# Shaping an antibody against a PadR family regulator

Our target is a PadR family transcriptional regulator from the Patescibacteria group, or possibly one domain of it. Its site is a highly charged helical surface with a small hydrophobic patch, bordered by strands and loops.

Here is the target: MEPFERFKRLNTEGNLWIYILSLGKEEEICDKDIRRLIFEKFSFLPNVFLVKRVLYRLKRNEYIKIGKYKGERAYKTTEKGLRELEEMKRFCHKLLQKV

And here is our starting antibody Fv: VH: EVQLQQSGPELVKPGASVKMSCKASGYNITNYYMHWVKQKPGQGLEWIGYIYPDDGETKYNEKFKGKATLTSDKSSSTAYMELSSLTSEDSAVYYCARLAVRYYWGQGTLVTVSA VL: DIVMTQSPATLSVTPGDRVSLSCRASQSISDKLHWYRQKSHESPRLLIKYASTLESGIPSRFSGSGSGSDFTLSINSVEPEDVGVYYCQNDKNYPLTFGSGTKLEIK

Residues are numbered sequentially along each chain. Every structure and every effect on binding comes from computation, not experiment.

## Round 1

With heavy-chain Tyr52Leu and Val101Ala plus light-chain Lys32Glu and Tyr50Ser, the binder is predicted to bind far less avidly. No reliable pose emerges. Light-chain Lys32 normally pairs with target Glu87, so reversing its charge may cause repulsion, but we cannot separate the four mutations.

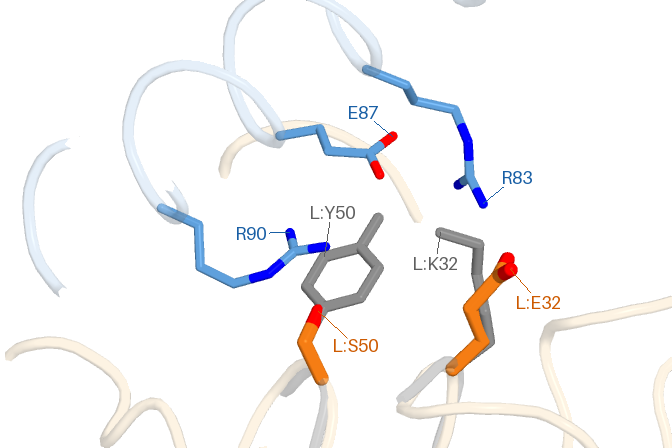
Light-chain Lys32Glu and Tyr50Ser, overlaid on the earlier pose, with old side chains gray, new ones orange and target Arg83, Glu87 and Arg90 blue. In every panel, a dashed line is a polar contact in that particular model; the description keeps to bonds found in a majority of the models.

## Round 2

Make heavy-chain Leu99Asn, and the modelled binder engages the target far less readily. This CDR-H3 leucine only grazes target Arg83, yet the variant cannot be placed confidently. The contacts don't explain so large a loss.

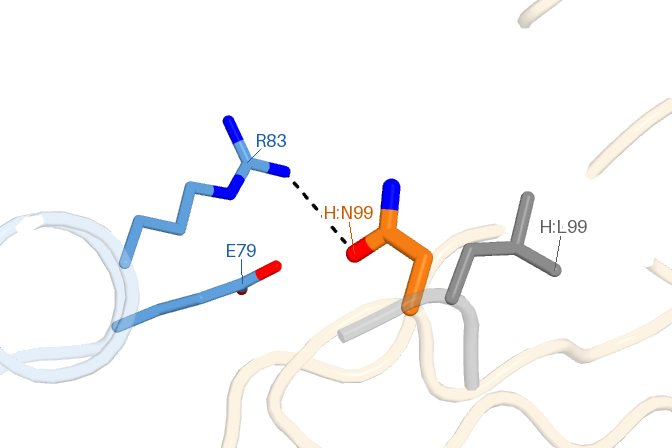
Heavy-chain Leu99Asn beside target Glu79 and Arg83.

## Round 3

Our model suggests that heavy-chain Asn31Trp greatly hinders recognition. In CDR-H1, the asparagine hydrogen-bonds to target Lys76. Tryptophan lacks its side-chain oxygen, and no convincing pose appears, so we keep the starting design.

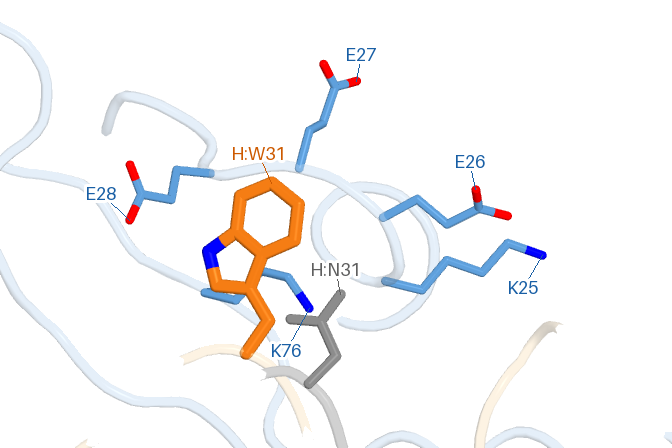
Heavy-chain Asn31Trp near target Glu26, Glu27 and Lys76.

## Round 4

The heavy-chain Val101Ile variant seems, by computation, to bind more strongly. Valine rests against target Leu82; isoleucine keeps that contact and also reaches target Glu86. One extra carbon probably fills the space along the helix better. This becomes the working design.

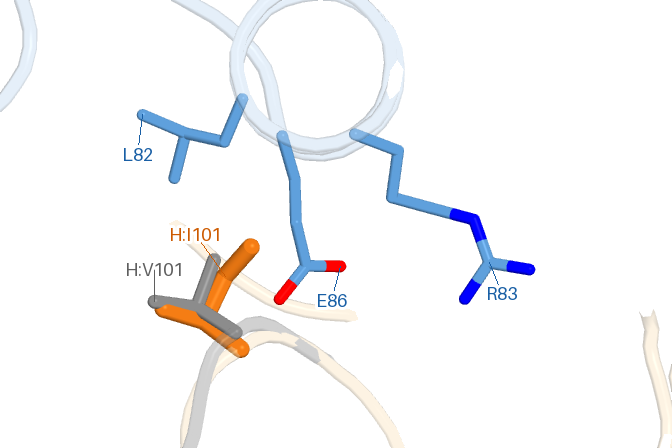
Heavy-chain Val101Ile beside target Leu82, Arg83 and Glu86.

## Round 5

The variant with heavy-chain Asn31Lys, Tyr32Arg, Tyr33Asn and Tyr52His is a far weaker predicted binder than the working design. All four original residues contact target Glu79, and the variant has no dependable pose. Changing so much around one glutamate may dismantle its cradle.

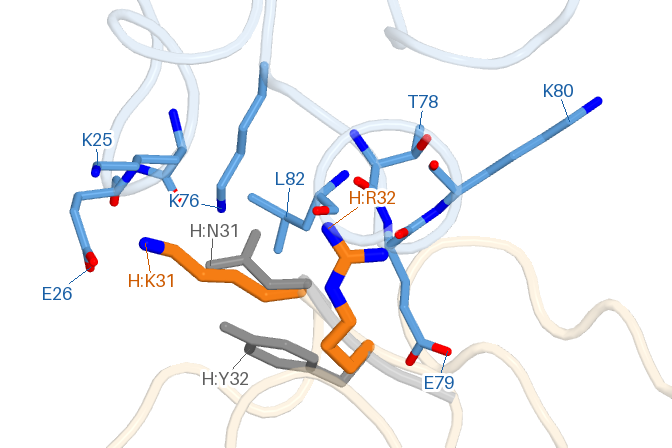
Heavy-chain Tyr32Arg and Asn31Lys, overlaid on the earlier pose near target Lys76, Glu79 and Leu82.

## Round 6

The heavy-chain Asn31Trp mutant, now alongside Ile101, is expected to bind far less avidly than the working design. Its backbone still bonds to target Glu79, but packing replaces the hydrogen bond to target Lys76. Heavy-chain Tyr52 also loses its bond to Glu79. The ring apparently offers too little in return here.

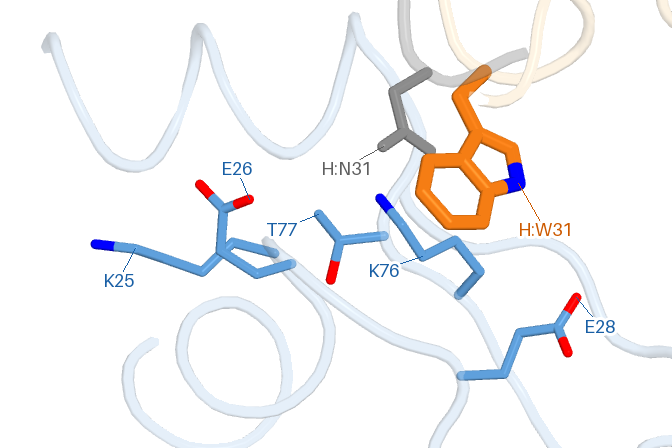
Heavy-chain Asn31Trp near target Lys25, Glu26 and Lys76.

## Round 7

With heavy-chain Asn31Lys and Asp55Glu plus light-chain Lys32Asn and Tyr50Glu, predicted binding falls sharply. The original residues bond to target Lys76, Lys65, Glu87 and Glu86, respectively. Without a trustworthy pose, we can only suspect repulsion: lysine near Lys76, glutamate near Glu86.

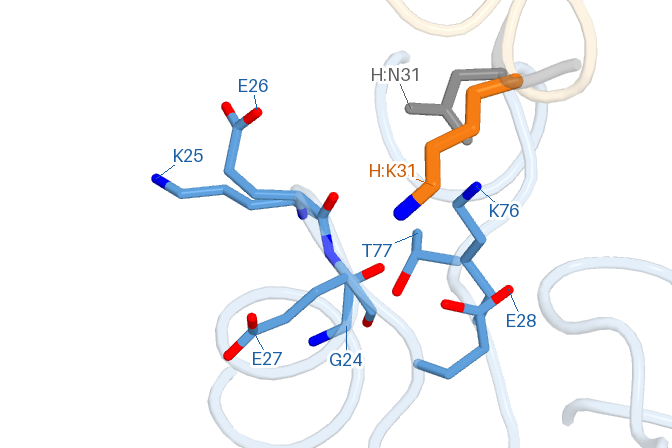
Heavy-chain Asn31Lys, overlaid on the earlier pose near target Glu26, Glu27 and Lys76.

## Round 8

Introduce light-chain Asp31Tyr, and the modelled antibody binds far less readily. This CDR-L1 aspartate forms salt bridges with target Arg90 and Lys94. Neutral tyrosine cannot replace them, and the pose becomes uncertain, suggesting that the negative charge matters.

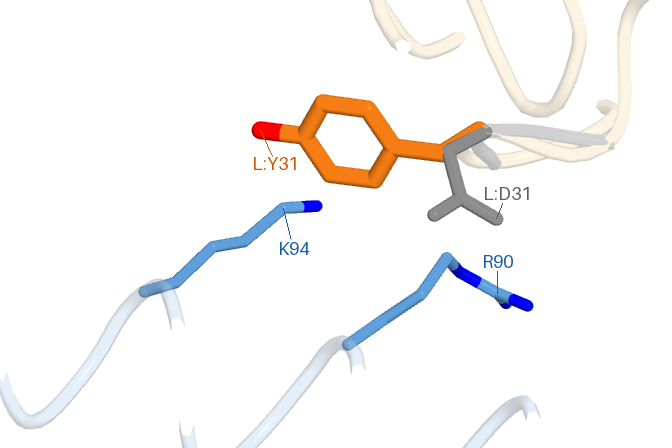
Light-chain Asp31Tyr, overlaid on the earlier pose near target Arg90 and Lys94.

## Round 9

Our model suggests that heavy-chain Tyr52His and Ile101Asn with light-chain Asp31Arg and Lys32Trp severely hinder recognition. No clear pose survives. Plausible causes include a polar group against target Leu82, a positive charge facing target Arg90, and removal of target Glu87's salt-bridge partner.

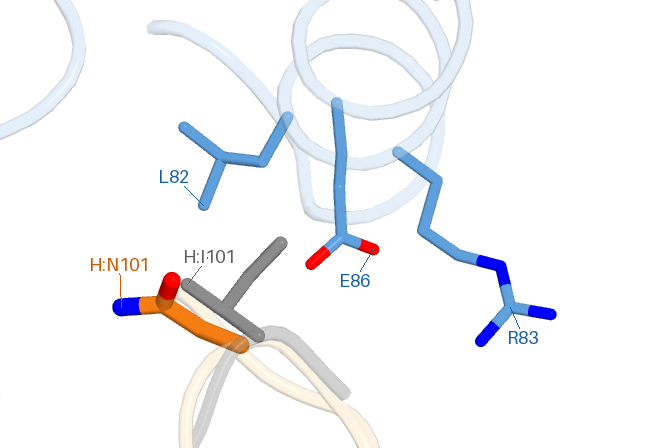
Heavy-chain Ile101Asn, overlaid on the earlier pose near target Leu82, Arg83 and Glu86.

## Round 10

The variant with heavy-chain Asn31Trp, Tyr33Lys and Arg102Glu plus light-chain Ser52Asp seems, in the prediction, to bind more strongly than the working design.

In the heavy chain, Trp31 gives up asparagine's hydrogen bonds but now lies against target Glu26 and Glu27 as well as Lys76. Lys33 retains tyrosine's packing and backbone bond to target Glu79, while position 102 makes no lasting contact either way. Light-chain Asp52 newly brushes target Lys94. Meanwhile, heavy-chain Tyr52 and Asp55 lose their bonds to target Glu79 and Lys65.

Broader packing may explain why tryptophan is accommodated this time, but no single mutation can take the credit. We carry all four forward.

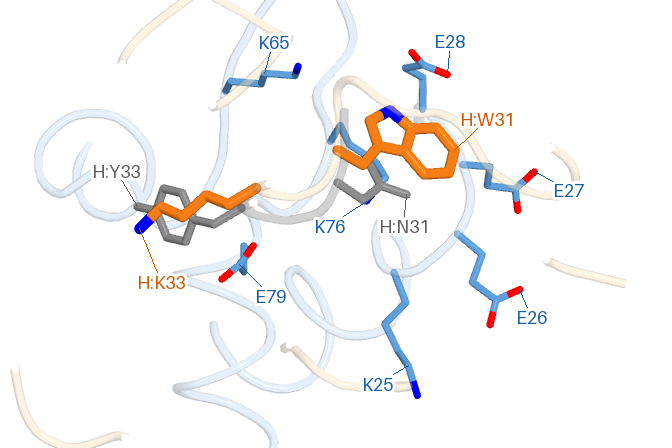
Heavy-chain Asn31Trp and Tyr33Lys near target Glu26, Glu27, Lys76 and Glu79.

## Round 11

The variant with heavy-chain Trp31Phe, Ala100Asp and Ile101Val plus light-chain Tyr50Arg is a far weaker predicted binder. Its placement is unresolved. Two packing side chains shrink, and the new aspartate and arginine could meet like charges at target Glu79 and Arg90.

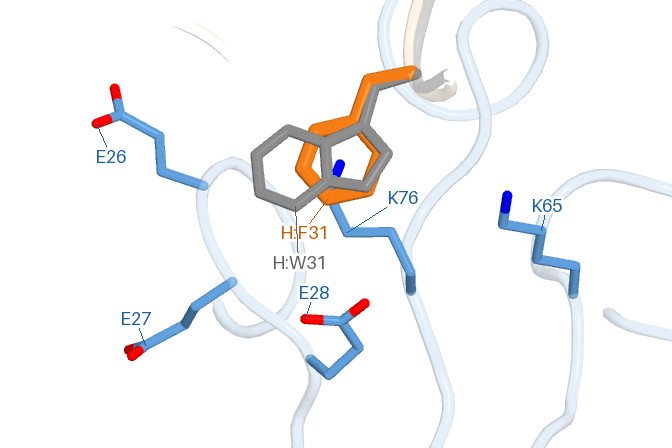
Heavy-chain Trp31Phe, overlaid on the earlier pose near target Glu26, Glu27 and Lys76.

## Round 12

The mutant with heavy-chain Leu99Glu and light-chain Asp31Glu, Tyr50Ile and Asp52Ser is expected to bind far less avidly. Light-chain Tyr50 hydrogen-bonds to target Glu86 and leans on target Arg90. Isoleucine offers neither hydroxyl nor ring, which may contribute, though we have no reliable pose to inspect.

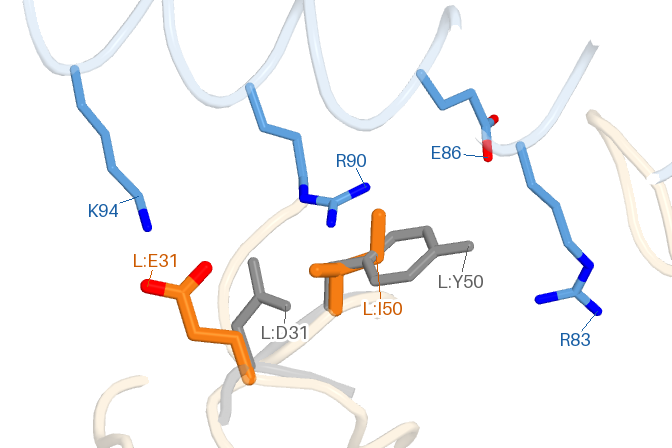
Light-chain Tyr50Ile and Asp31Glu, overlaid on the earlier pose near target Glu86, Arg90 and Lys94.

## Round 13

With heavy-chain Tyr32Phe and Leu99Phe plus light-chain Asp31His and Tyr50Asp, the modelled binder binds far less avidly. Heavy-chain Phe32 preserves the packing against target Glu79 and Leu82, but Phe99 loses the backbone bond to target Arg83.

Light-chain His31 trades its predecessor's salt bridge with target Arg90 for packing and a hydrogen bond to target Glu87. Light-chain Asp50 puts negative charge beside target Glu86, formerly a hydrogen-bond partner. Several costs probably add up.

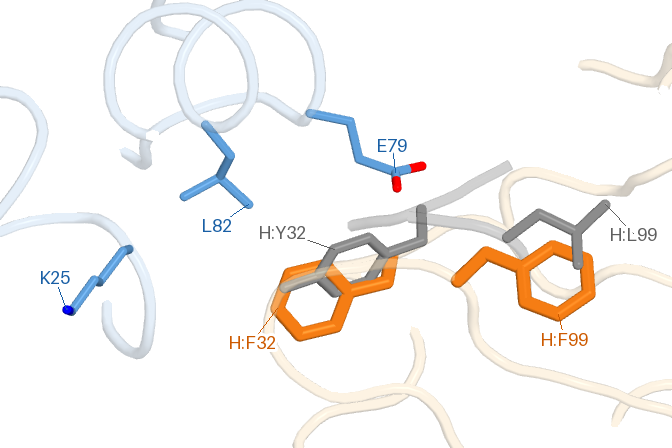
Heavy-chain Tyr32Phe and Leu99Phe near target Lys25, Glu79 and Leu82.

## Round 14

Make heavy-chain Ala100Leu, and the binder is predicted to bind far less readily. Alanine touches target Glu79; leucine also reaches target Leu82 and Arg83, and heavy-chain Lys33 gains a salt bridge to Glu79.

But heavy-chain Leu99 loses its backbone bond to Arg83, while heavy-chain Trp31 and Tyr32 slip off target Glu27 and Glu79. The added bulk seems to displace its neighbours.

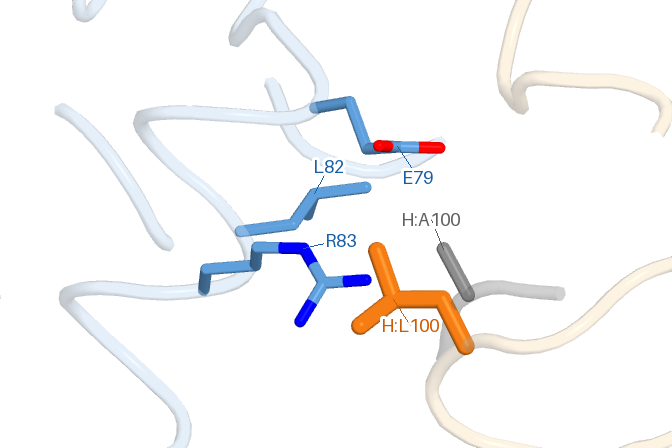
Heavy-chain Ala100Leu beside target Glu79, Leu82 and Arg83.

## Round 15

Our model suggests that heavy-chain Asp54Ile enhances recognition. This CDR-H2 position gives up a salt bridge to target Lys65 but still lies against it. Heavy-chain Asp55 takes over the bridge, and heavy-chain Tyr52 regains its bond to the backbone of target Glu79, although some packing is lost elsewhere.

Isoleucine may suit the lysine's hydrocarbon stem, leaving the charged tip to the neighbouring aspartate. This becomes the working design.

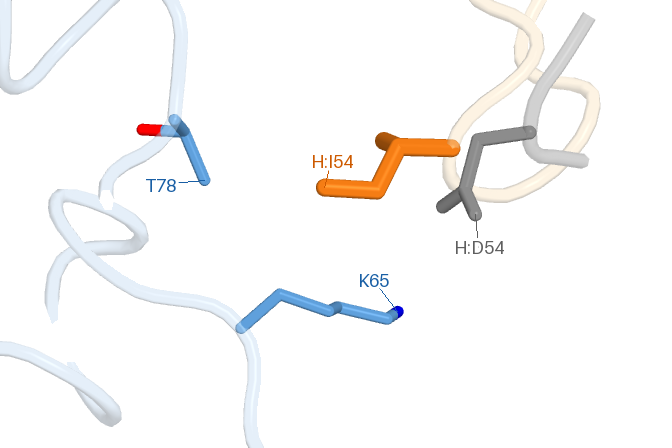
Heavy-chain Asp54Ile beside target Lys65 and Thr78.

## Round 16

The light-chain Tyr50Trp variant seems, by computation, to bind about as strongly as the working design. Tryptophan keeps the hydrogen bond to target Glu86 and the packing against Glu86 and Arg90, adding a backbone hydrogen bond with Arg90. Either hydrogen-bonding ring appears suitable. We keep tyrosine.

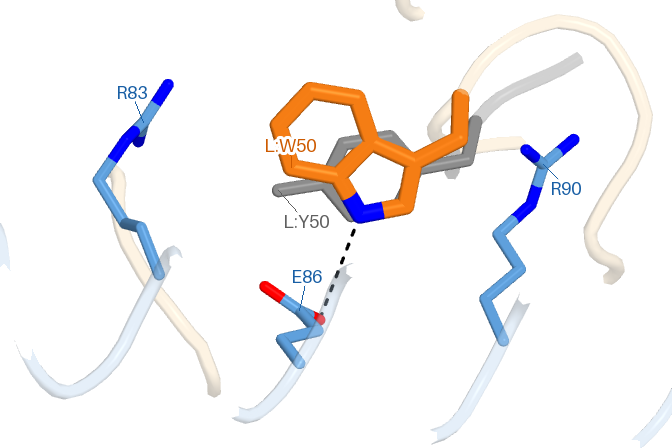
Light-chain Tyr50Trp beside target Arg83, Glu86 and Arg90.

## Round 17

The variant with heavy-chain Asp55Ala and Ile101Tyr plus light-chain Asp52Glu and Asp91Tyr is a far weaker predicted binder. It finds no credible pose. Target Lys65 and Arg83 lose their aspartate partners, and a tyrosine may crowd target Leu82; any of these could contribute.

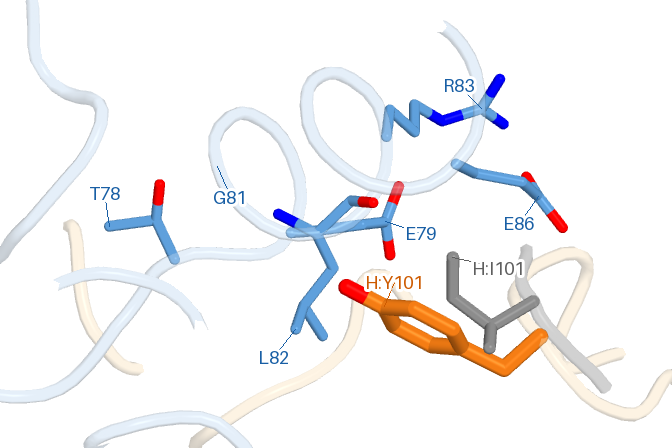
Heavy-chain Ile101Tyr, overlaid on the earlier pose near target Leu82, Arg83 and Glu86.

## Round 18

The heavy-chain Tyr52Asn mutant is expected to bind less avidly than the working design. Tyrosine rests on target Thr78 and bonds to the backbone of target Glu79. Asparagine, probably too short, holds neither, and heavy-chain Asp55 loses its bridge to target Lys65.

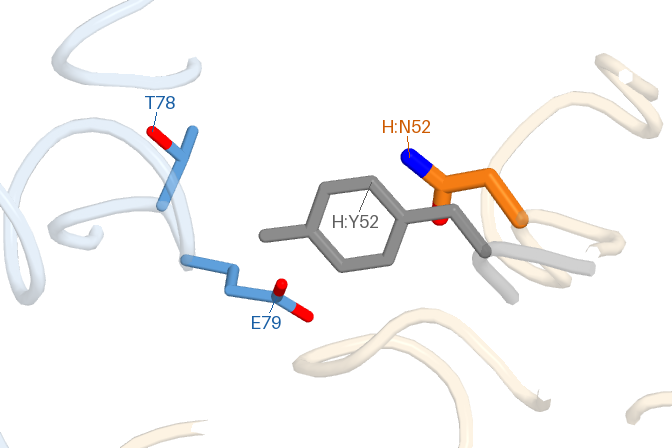
Heavy-chain Tyr52Asn beside target Thr78 and Glu79.

## What this target wants

Our best design comes from round 15, carrying heavy-chain Asn31Trp, Tyr33Lys, Asp54Ile, Val101Ile and Arg102Glu with light-chain Ser52Asp. It is predicted to bind far better than the start, with moderate confidence in its interface.

Here is its sequence: VH: EVQLQQSGPELVKPGASVKMSCKASGYNITWYKMHWVKQKPGQGLEWIGYIYPIDGETKYNEKFKGKATLTSDKSSSTAYMELSSLTSEDSAVYYCARLAIEYYWGQGTLVTVSA VL: DIVMTQSPATLSVTPGDRVSLSCRASQSISDKLHWYRQKSHESPRLLIKYADTLESGIPSRFSGSGSGSDFTLSINSVEPEDVGVYYCQNDKNYPLTFGSGTKLEIK

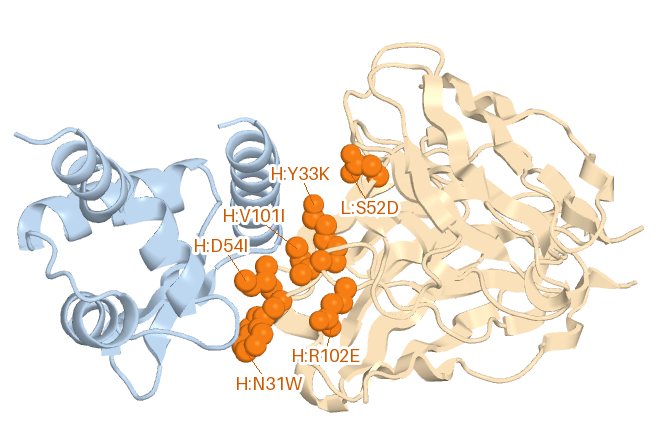
The final complex, with the target pale blue, the binder pale orange and side chains that differ from the start as orange spheres.

In the heavy chain, the predictions favor measured hydrophobic packing: isoleucine at 101 against target Leu82, isoleucine at 54 beside Asp55 against target Lys65, leucine at 99 and a small residue at 100. They favor tyrosine at 52 to reach the backbone of target Glu79. Tryptophan at 31 is favored only in combination with other mutations.

In the light chain, they favor a hydrogen-bonding aromatic at 50 and complementary charges along the helix. The clearest case is Asp31 facing target Arg90. The modelled interface also pairs light-chain Asp91, Asp52, Lys32 and Lys49 with target Arg83, Lys94, Glu87 and Glu86, though none is tested alone.

The predictions argue against bulk at heavy-chain 100, stripping the acid from light-chain 31 and, more tentatively, introducing like charges opposite the target's helix.